Scientist: The target is a bacterial phage tail protein: MGVVHGKGVVVSVDAKDLSVYGTSCEYELKADSHDVTTFGNDTKVFAGGLKESSMKIEGIYDDTETTGPRAVLEPLVGTIAEMIYKPEGASAGPTRTFDALCTTYTETAPVADMIKFSAQFQGSGAVATTDPP

The starting antibody Fv, numbered sequentially along each chain, is: VH: EVQLVESGAEVVKPGASVKMSCKASGYTFTDYSMHWIKQTPGQGLEWIGAIVASVDYTSYTQKFKVKATLTSDKSSSTAYMQLSSLTSEDSAVYFCARSNYIRGLLNDYWGQGTSVTVSS VL: DIVMTQSPASLTVSLGQRATISCRASKSDSLLGINLLHWYQQRPGQPPKLLIYLVSKLDSGVPARFNGSGSGTDFTLNIHPVEEEDAATYYCQHRRGFLWTFGSGTKLEIK

Predicted complex (target, then binder):
């Protein structure tokens, strides 16, 4: 019997499902503003900049080869990943997809608690949002 | 070694549907996305869409959203594409191709192609 | 959507000479300065095969006579010296998200 997603965030990185590691996600989309105020004008003037996206994923460390969070994420640092993110779970809500540079992978080993992982992703340009069919 | 083996050639009538398959071996099917590409003489290669089986996600170009349906069977490591309401413009060779993420999001392994001929 | 235009549509090159194939994008689009642009070779009767990835990086087993370059909207594949086995059609491909766009293709013939 394969893994069935229930409620909760669904996330894949390079087509590999990381949702099962208790994964939480923080997704941010920003537009940089550019100051285009002309000389001699007291009023600030801004124009919309390029969109930037970022994502942080966090969850429970697992060293399962090939499909575990370390095996998937650690080799990606400094490389491009394909992100698929479903904040409302497998059966409802939109899907966000984007390409991103993996900038960090971190393991945190607190005393008397589970080892956690986190990873940071930085993208640029449009993020595709696809509603459920 | 990685292999993608597609189903055999199809000759079909206008208005019919066809479902072709792409059986993957030599890797874990759910670790990669599967893409479908149409090739016609004179028009070259056209990307149709992709399926990411691990999270049940499909994406299509606008041109193919109504024409094509992508599915997969994880237990048999097989991807499928169904084309509906066939016309002569659908006569082509259809490839499946696996994604590769480490080398910049590209197609590193391709099936041999399925030829579809729509004859009126 | 990005449109990829290749030129020439076909060319014939003498054995041992240089073949130059152009790929132009309708707009510049990169991921943090990284151009997701790849080249494929398709010999007659075969599926496409990856040749060059990320503009200039050779895929495993690809001979050094293949060279990719470019930035912005203009990308080039050079083959020097051209050999008989290089007779094929060459495609560039650009990717952003789940939008994968192939160039129109360039047929190379060897005389």
């Amino acid at each position: 019997m394969g893994v069935v997603h229930g409620k909760g965030v669904v996330v894949s990185v390079d087509a590999k499902d990381l949702s099962v590691y208790g994964t939480s996600c923080e997704y941010e989309l920003k537009a940089d503003s550019h100051d285009v105020t002309t000389f001699g004008n007291d009023t600030k003037v801004f124009a919309g900049g390029l969109k930037e996206s970022s994502m942080k994923i966090e969850g429970i460390y697992d060293d399962t080869e090939t499909t575990g969070p370390r095996a998937v994420l650690e080799p990606l640092v400094g490389t491009i990943a394909e992100m698929i993110y479903k904040p409302e779970g497998a059966s409802a809500g939109p899907t966000r997809t984007f390409d991103a540079l993996c900038t960090t992978y971190t393991e945190t080993a607190p005393v008397a608690d589970m080892i956690k992982f986190s990873a940071q992703f930085q993208g640029s340009g449009a993020v595709a949002t696809t509603d459920p069919p | 070694e990685v292999q993608l083996v597609e189903s055999g050639a199809e000759v079909v009538k206008p208005g019919a549907s066809v479902k072709m398959s792409c059986k993957a071996s030599g890797y874990t099917f759910t670790d990669y996305s599967m893409h479908w590409i149409k090739q016609t003489p004179g028009q070259g290669l056209e990307w149709i869409g992709a399926i990411v089986a691990s999270v049940d996600y499909t994406s299509y170009t606008q041109k193919f959203k109504v024409k094509a349906t992508l599915t997969s069977d994880k237990s048999s490591s097989t991807a499928y594409m169904q084309l509906s309401s066939l016309t002569s413009e659908d006569s082509a060779v259809y490839f499946c191709a696996r994604s590769n993420y480490i080398r910049g999001l590209l197609n590193d392994y391709w099936g041999q192609g399925t030829s579809v001929t729509v004859s009126s | 959507d990005i449109v990829m235009t290749q030129s020439p549509a076909s060319l014939t090159v003498s054995l041992g000479q240089r073949a130059t194939i152009s790929c132009r994008a309708s707009k510049s689009d990169s991921l943090l300065g990284i151009n997701l642009l790849h080249w494929y070779q398709q010999r007659p009767g075969q599926p496409p095969k990856l040749l060059i990835y990320l503009v200039s990086k050779l895929d495993s087993g690809v001979p050094a006579r293949f060279n990719g370059s470019g930035s912005g909207t203009d990308f080039t594949l050079n083959i020097h010296p051209v050999e008989e086995e290089d007779a094929a059609t060459y495609y560039c491909q650009h990717r952003r998200g789940f939008l994968w766009t192939f160039g129109s293709g360039t047929k190379l013939e060897i005389k």

Colleague: The structures and binding effects are all predicted rather than measured, and may be mistaken.

Scientist: How does binding shift, if at all, with the heavy-chain mutation H:Y101H?

Colleague: The tyrosine rests against target residues D14, A15 and E82 and hydrogen-bonds to E82; only antibody residues take a prefix, H: or L:. Predicted binding doesn't shift appreciably. Histidine keeps just the D14 contact, and L:R96 loses its hydrogen bond to the S124 backbone, so those lost interactions seem dispensable. The starting design remains our template, the best so far.

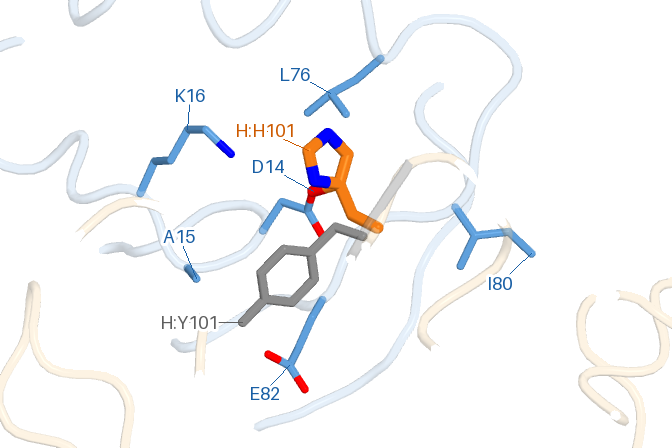
H:Y101H is shown near D14, A15 and E82, with the old side chain gray, the new one orange and target residues blue. The close-ups each come from a single predicted structure, whose polar contacts are dashed; the discussion ignores those that don't recur across predictions.

Scientist: What is the impact of H:Y32D/L:R95H/L:G97D on binding strength?

Colleague: H:Y32 grazes A15, L:R95 forms salt bridges with E82 and D99, and the L:G97 backbone hydrogen-bonds to D99. Predicted strength falls sharply, so the template stays. The mutant cannot be placed reliably on the target. Removing a positive charge and adding acids may cause repulsion at this acidic surface, though no single mutation can be blamed.

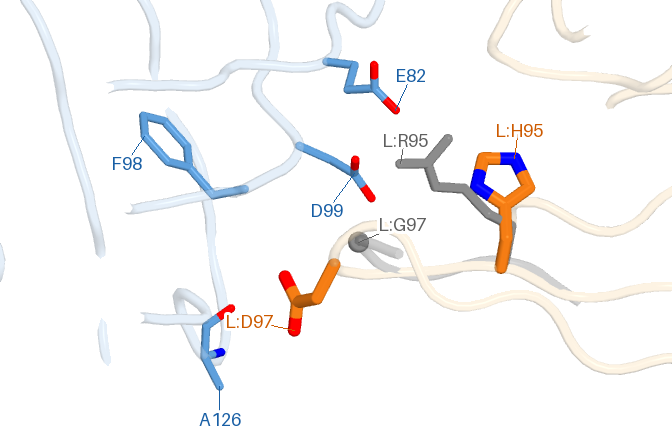
L:R95H/L:G97D is laid onto the earlier pose beside target E82, F98 and D99.

Scientist: Does H:S33Y outperform the template?

Colleague: The serine only brushes A15. The mutant is predicted to underperform badly and is dropped. It has no dependable pose to inspect, but a bulky ring may simply not fit where the serine sits.

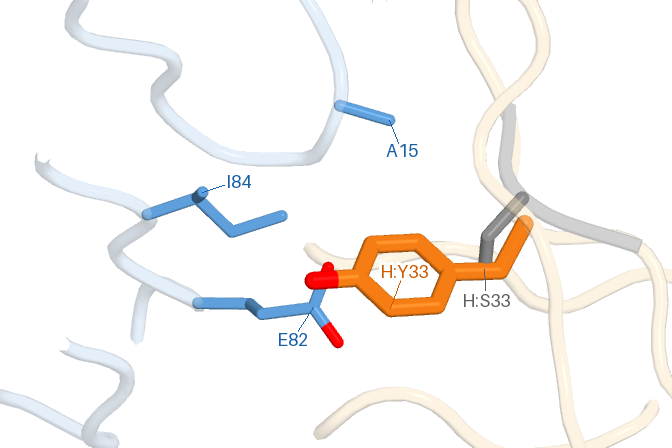
H:S33Y is laid onto the earlier pose near A15, E82 and I84.

Scientist: What does H:Y57F/L:G97A do to affinity?

Colleague: H:Y57, in CDR-H2, lies against I84, T95 and T97, while L:G97, in CDR-L3, makes that backbone bond to D99. The pair raises predicted affinity and becomes the template. Both new residues preserve those contacts. Elsewhere, L:R96 trades its bond to the S124 backbone for one to the side chain, L:L32 loses its bond to S124, and H:L105 leaves I80. Phenylalanine may suit the partly nonpolar patch, and alanine may stiffen its loop, but their contributions cannot be separated.

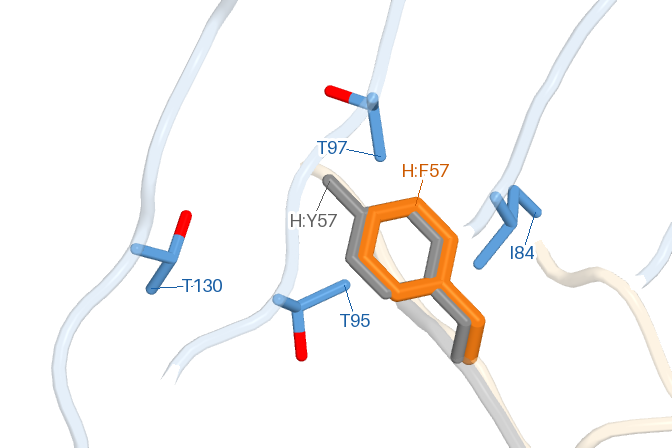
H:Y57F is shown with I84, T95 and T97.

Scientist: Does binding shift with H:N100G?

Colleague: This CDR-H3 asparagine has no stable contact with the target. Predicted binding shifts upward, making this the new template. Glycine makes no lasting contact either, but L:R96 gains a salt bridge with D99 and L:A97 meets target F98, while H:Y101 leaves D14 and A15. Perhaps glycine's backbone freedom lets the interface settle differently.

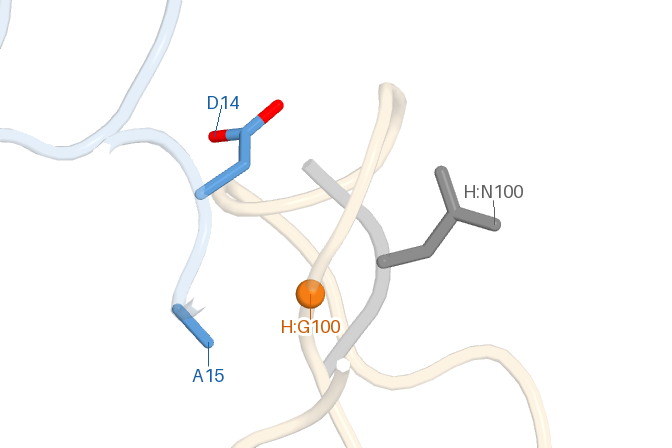
H:N100G is shown near D14 and A15, with the old binder laid onto the new pose.

Scientist: How does L:L36V/L:R95H affect binding strength?

Colleague: L:L36, in CDR-L1, leans on D99, and L:R95 now only skims E82 and D99. Computed strength is essentially unaffected, and the template stands. Valine contacts I80, and histidine hydrogen-bonds to both acids, which may make up for what the old residues supplied.

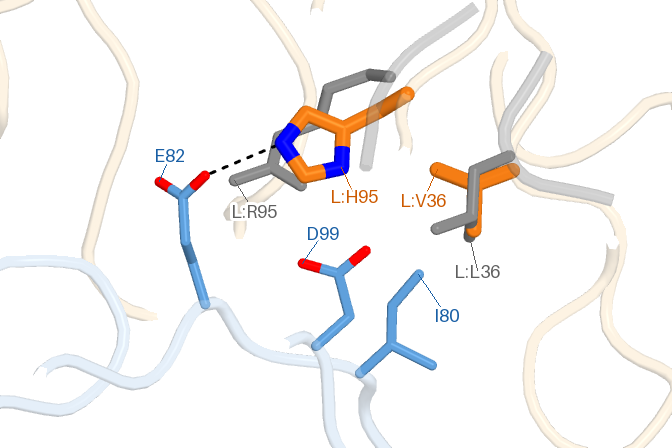
L:L36V/L:R95H is shown with I80, E82 and D99.

Scientist: Is it fair to say L:A97S/L:L99Q outperforms the template?

Colleague: L:A97 touches target F98 and bonds to D99 through its backbone; L:L99 has no consistent partner on the target. Predicted performance is on par, so neither mutation is kept. Serine loses the F98 contact but retains the bond, and glutamine stays unengaged. Glycine, alanine and serine all support that bond, suggesting several small residues can serve here.

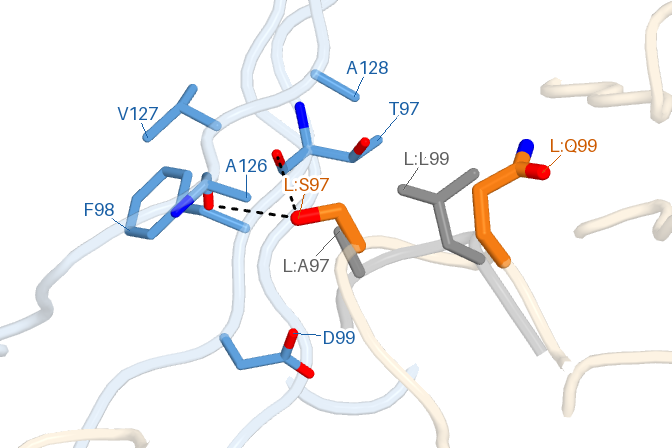
L:A97S/L:L99Q is shown near target T97, F98 and D99.

Scientist: What happens to affinity with H:V55L/H:R103N/H:L105K?

Colleague: H:V55 nestles among V10, S12, D17 and I84, while the two CDR-H3 residues lack persistent contacts. Modelled affinity holds steady, and the template is unchanged. Leucine loses V10, asparagine reaches P75, and lysine finds no partner. H:Y32 gains K16, but H:V52 and H:S54 let go of A15, and the L:R96 salt bridge disappears. The gains and losses may cancel.

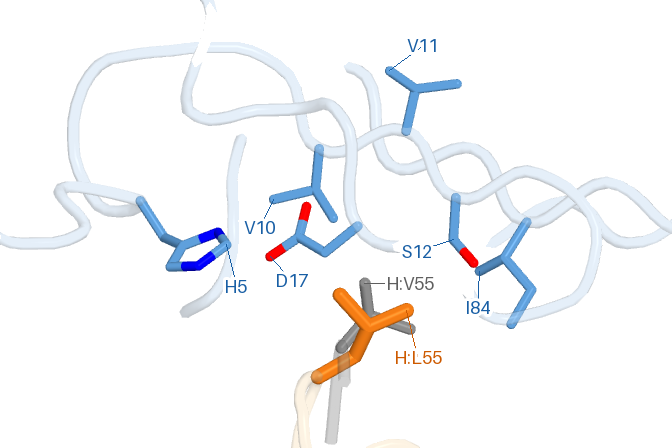
H:V55L is shown among V10, S12, D17 and I84.

Scientist: How does binding shift, if at all, with L:R95H alone?

Colleague: The template's arginine makes only glancing contact with E82 and D99. Predicted binding shifts far downward, so the mutant is discarded. Histidine also just grazes the acids, without the hydrogen bonds it makes alongside L:L36V. L:A97 loses target F98 but gains a backbone bond to T97, while H:L105 and the L:F98 backbone pick up E82. These contacts don't readily explain so large a drop. Possibly arginine's charge matters even at a distance, and a mostly neutral histidine compensates only when positioned to hydrogen-bond.

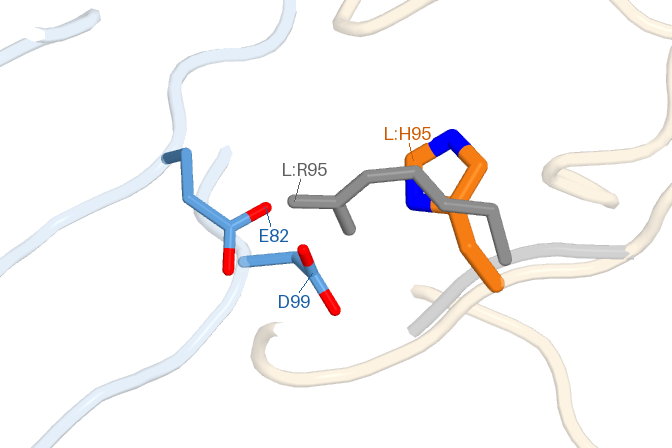
L:R95H is shown beside E82 and D99.

Scientist: What is the impact of H:G104Y/L:F98P?

Colleague: H:G104 has no regular contact, and L:F98 covers I84 and T97. Predicted binding strength is about the same, so the template stays. Proline touches A128 instead, and tyrosine lies against T79 and I80. H:S54 gains D17 and H:L105 gains A81 and E82, while L:R96 loses its salt bridge. New heavy-chain packing may offset the missing light-chain ring.

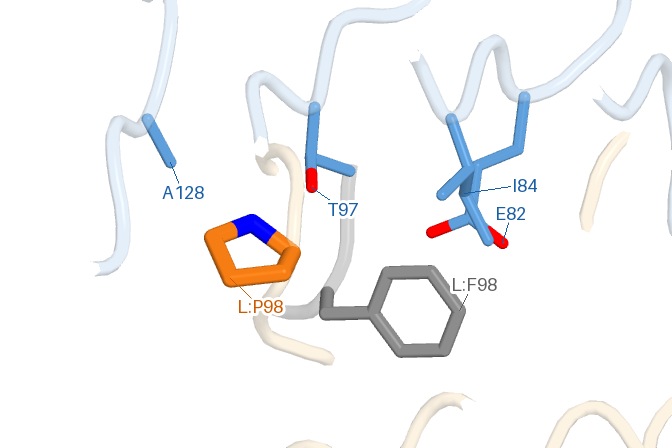
L:F98P is shown with I84, T97 and A128.

Scientist: Would H:L105S outperform the template?

Colleague: In the template, this leucine has no firm hold on the target. The two are predicted to perform alike, and the mutation is set aside. Serine is equally unengaged, which probably explains why a small polar residue is tolerated.

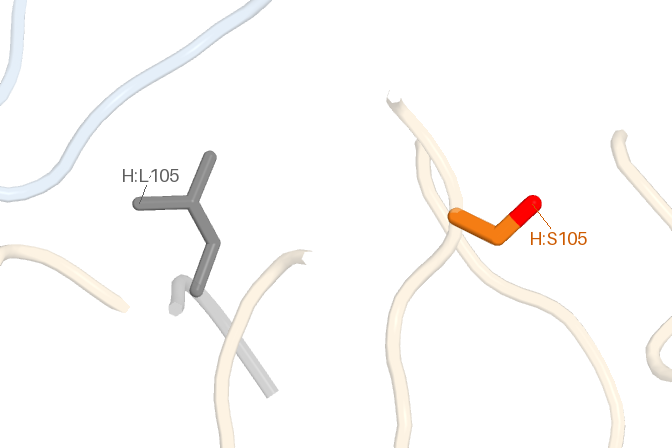
H:L105S is shown with the old binder laid onto the new pose and no target residue close enough to draw.

Scientist: What does H:I102L do to affinity?

Colleague: This CDR-H3 isoleucine makes no sustained contact. Expected affinity doesn't change meaningfully, so the template remains. Leucine does reach P75 and L76 on a target helix, but that nonpolar contact may be too peripheral to matter.

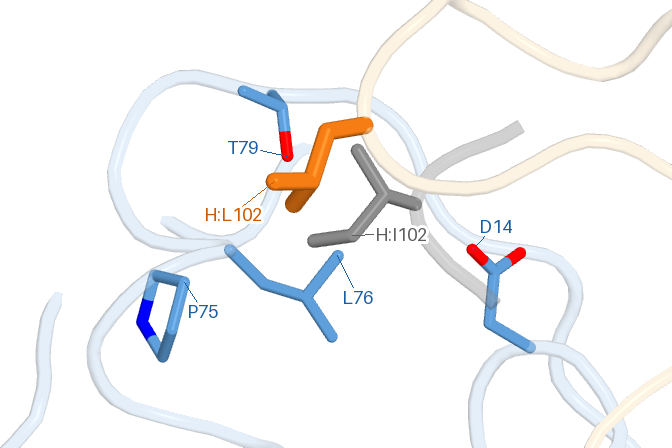
H:I102L is shown near P75 and L76.

Scientist: Can you tell me how binding shifts with H:D108T/L:S30T/L:R96V?

Colleague: H:D108 has no stable target contact, L:S30 brushes S124, and L:R96 has a salt bridge with D99 and a hydrogen bond to S124. Predicted binding shifts upward, and this mutant becomes the template. H:T108 remains unengaged, L:T30 still brushes S124, and L:V96 merely skims E82 and D99, so these contacts don't explain the gain. Removing an acid might suit this acidic site, or the branched side chains might steady the loops, but no mutation can be credited alone.

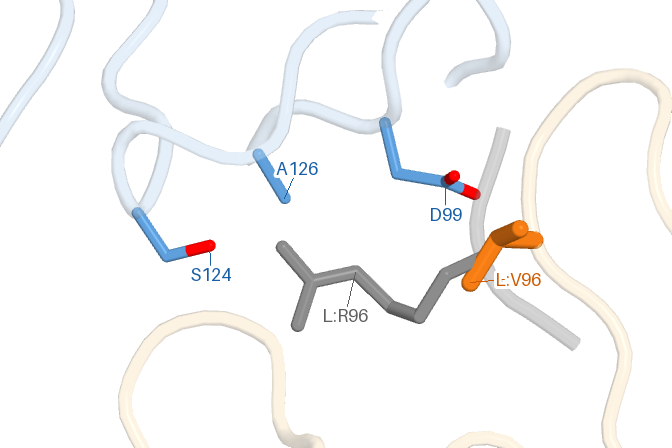
L:R96V is shown with D99, S124 and A126.

Scientist: What impact does L:L32Y have on binding strength?

Colleague: This CDR-L1 leucine sits against L101 and Q122. Computed strength is effectively unchanged, and the template keeps leucine. Tyrosine retains Q122 and exchanges L101 for G123, hydrogen-bonding to its backbone, while L:L36 loses D99. It looks like an even trade of packing for a polar contact.

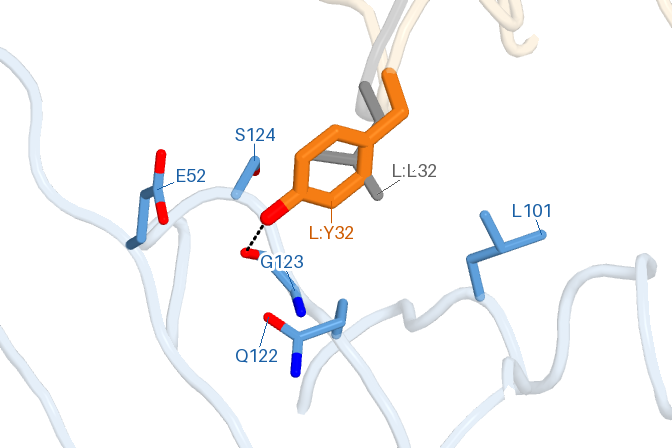
L:L32Y is shown with L101, Q122 and G123.

Scientist: Which design comes out best overall?

Colleague: The one carrying H:Y57F/H:N100G/H:D108T/L:S30T/L:R96V/L:G97A. It is predicted to bind far better than the start, with a confidently modelled interface. Its sequence is: VH: EVQLVESGAEVVKPGASVKMSCKASGYTFTDYSMHWIKQTPGQGLEWIGAIVASVDFTSYTQKFKVKATLTSDKSSSTAYMQLSSLTSEDSAVYFCARSGYIRGLLNTYWGQGTSVTVSS VL: DIVMTQSPASLTVSLGQRATISCRASKSDTLLGINLLHWYQQRPGQPPKLLIYLVSKLDSGVPARFNGSGSGTDFTLNIHPVEEEDAATYYCQHRVAFLWTFGSGTKLEIK

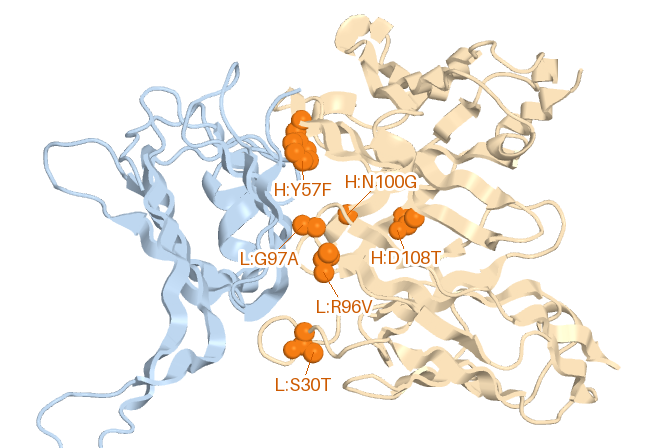
The final complex shows the target in pale blue and the binder in pale orange, with side chains that differ from the start as orange spheres.

Scientist: So what does this target want from a binder?

Colleague: The predictions favor nonpolar side chains over its strands. H:V52, H:V55, H:F57 and L:F98 surround I84, with both rings also covering T97. L:L31, L:I34 and L:L54 gather on I80, and L:L32 meets L101 and Q122.

Around that packing, they favor hydrogen bonds from the H:D31 backbone to K16, from H:S54 to the A15 backbone, and from the backbone of a small residue such as L:A97 to D99. They also favor glycine at H:100 and a positive charge at L:95, whose arginine pairs with E82 in the final model.

They argue against tyrosine at H:33, against replacing L:R95 without compensating bonds and, less certainly, against adding acids near E82 and D99. Extra contacts alone are a poor guide: reaching the helix with H:I102L brings no predicted benefit, whereas H:N100G helps without any lasting contact of its own.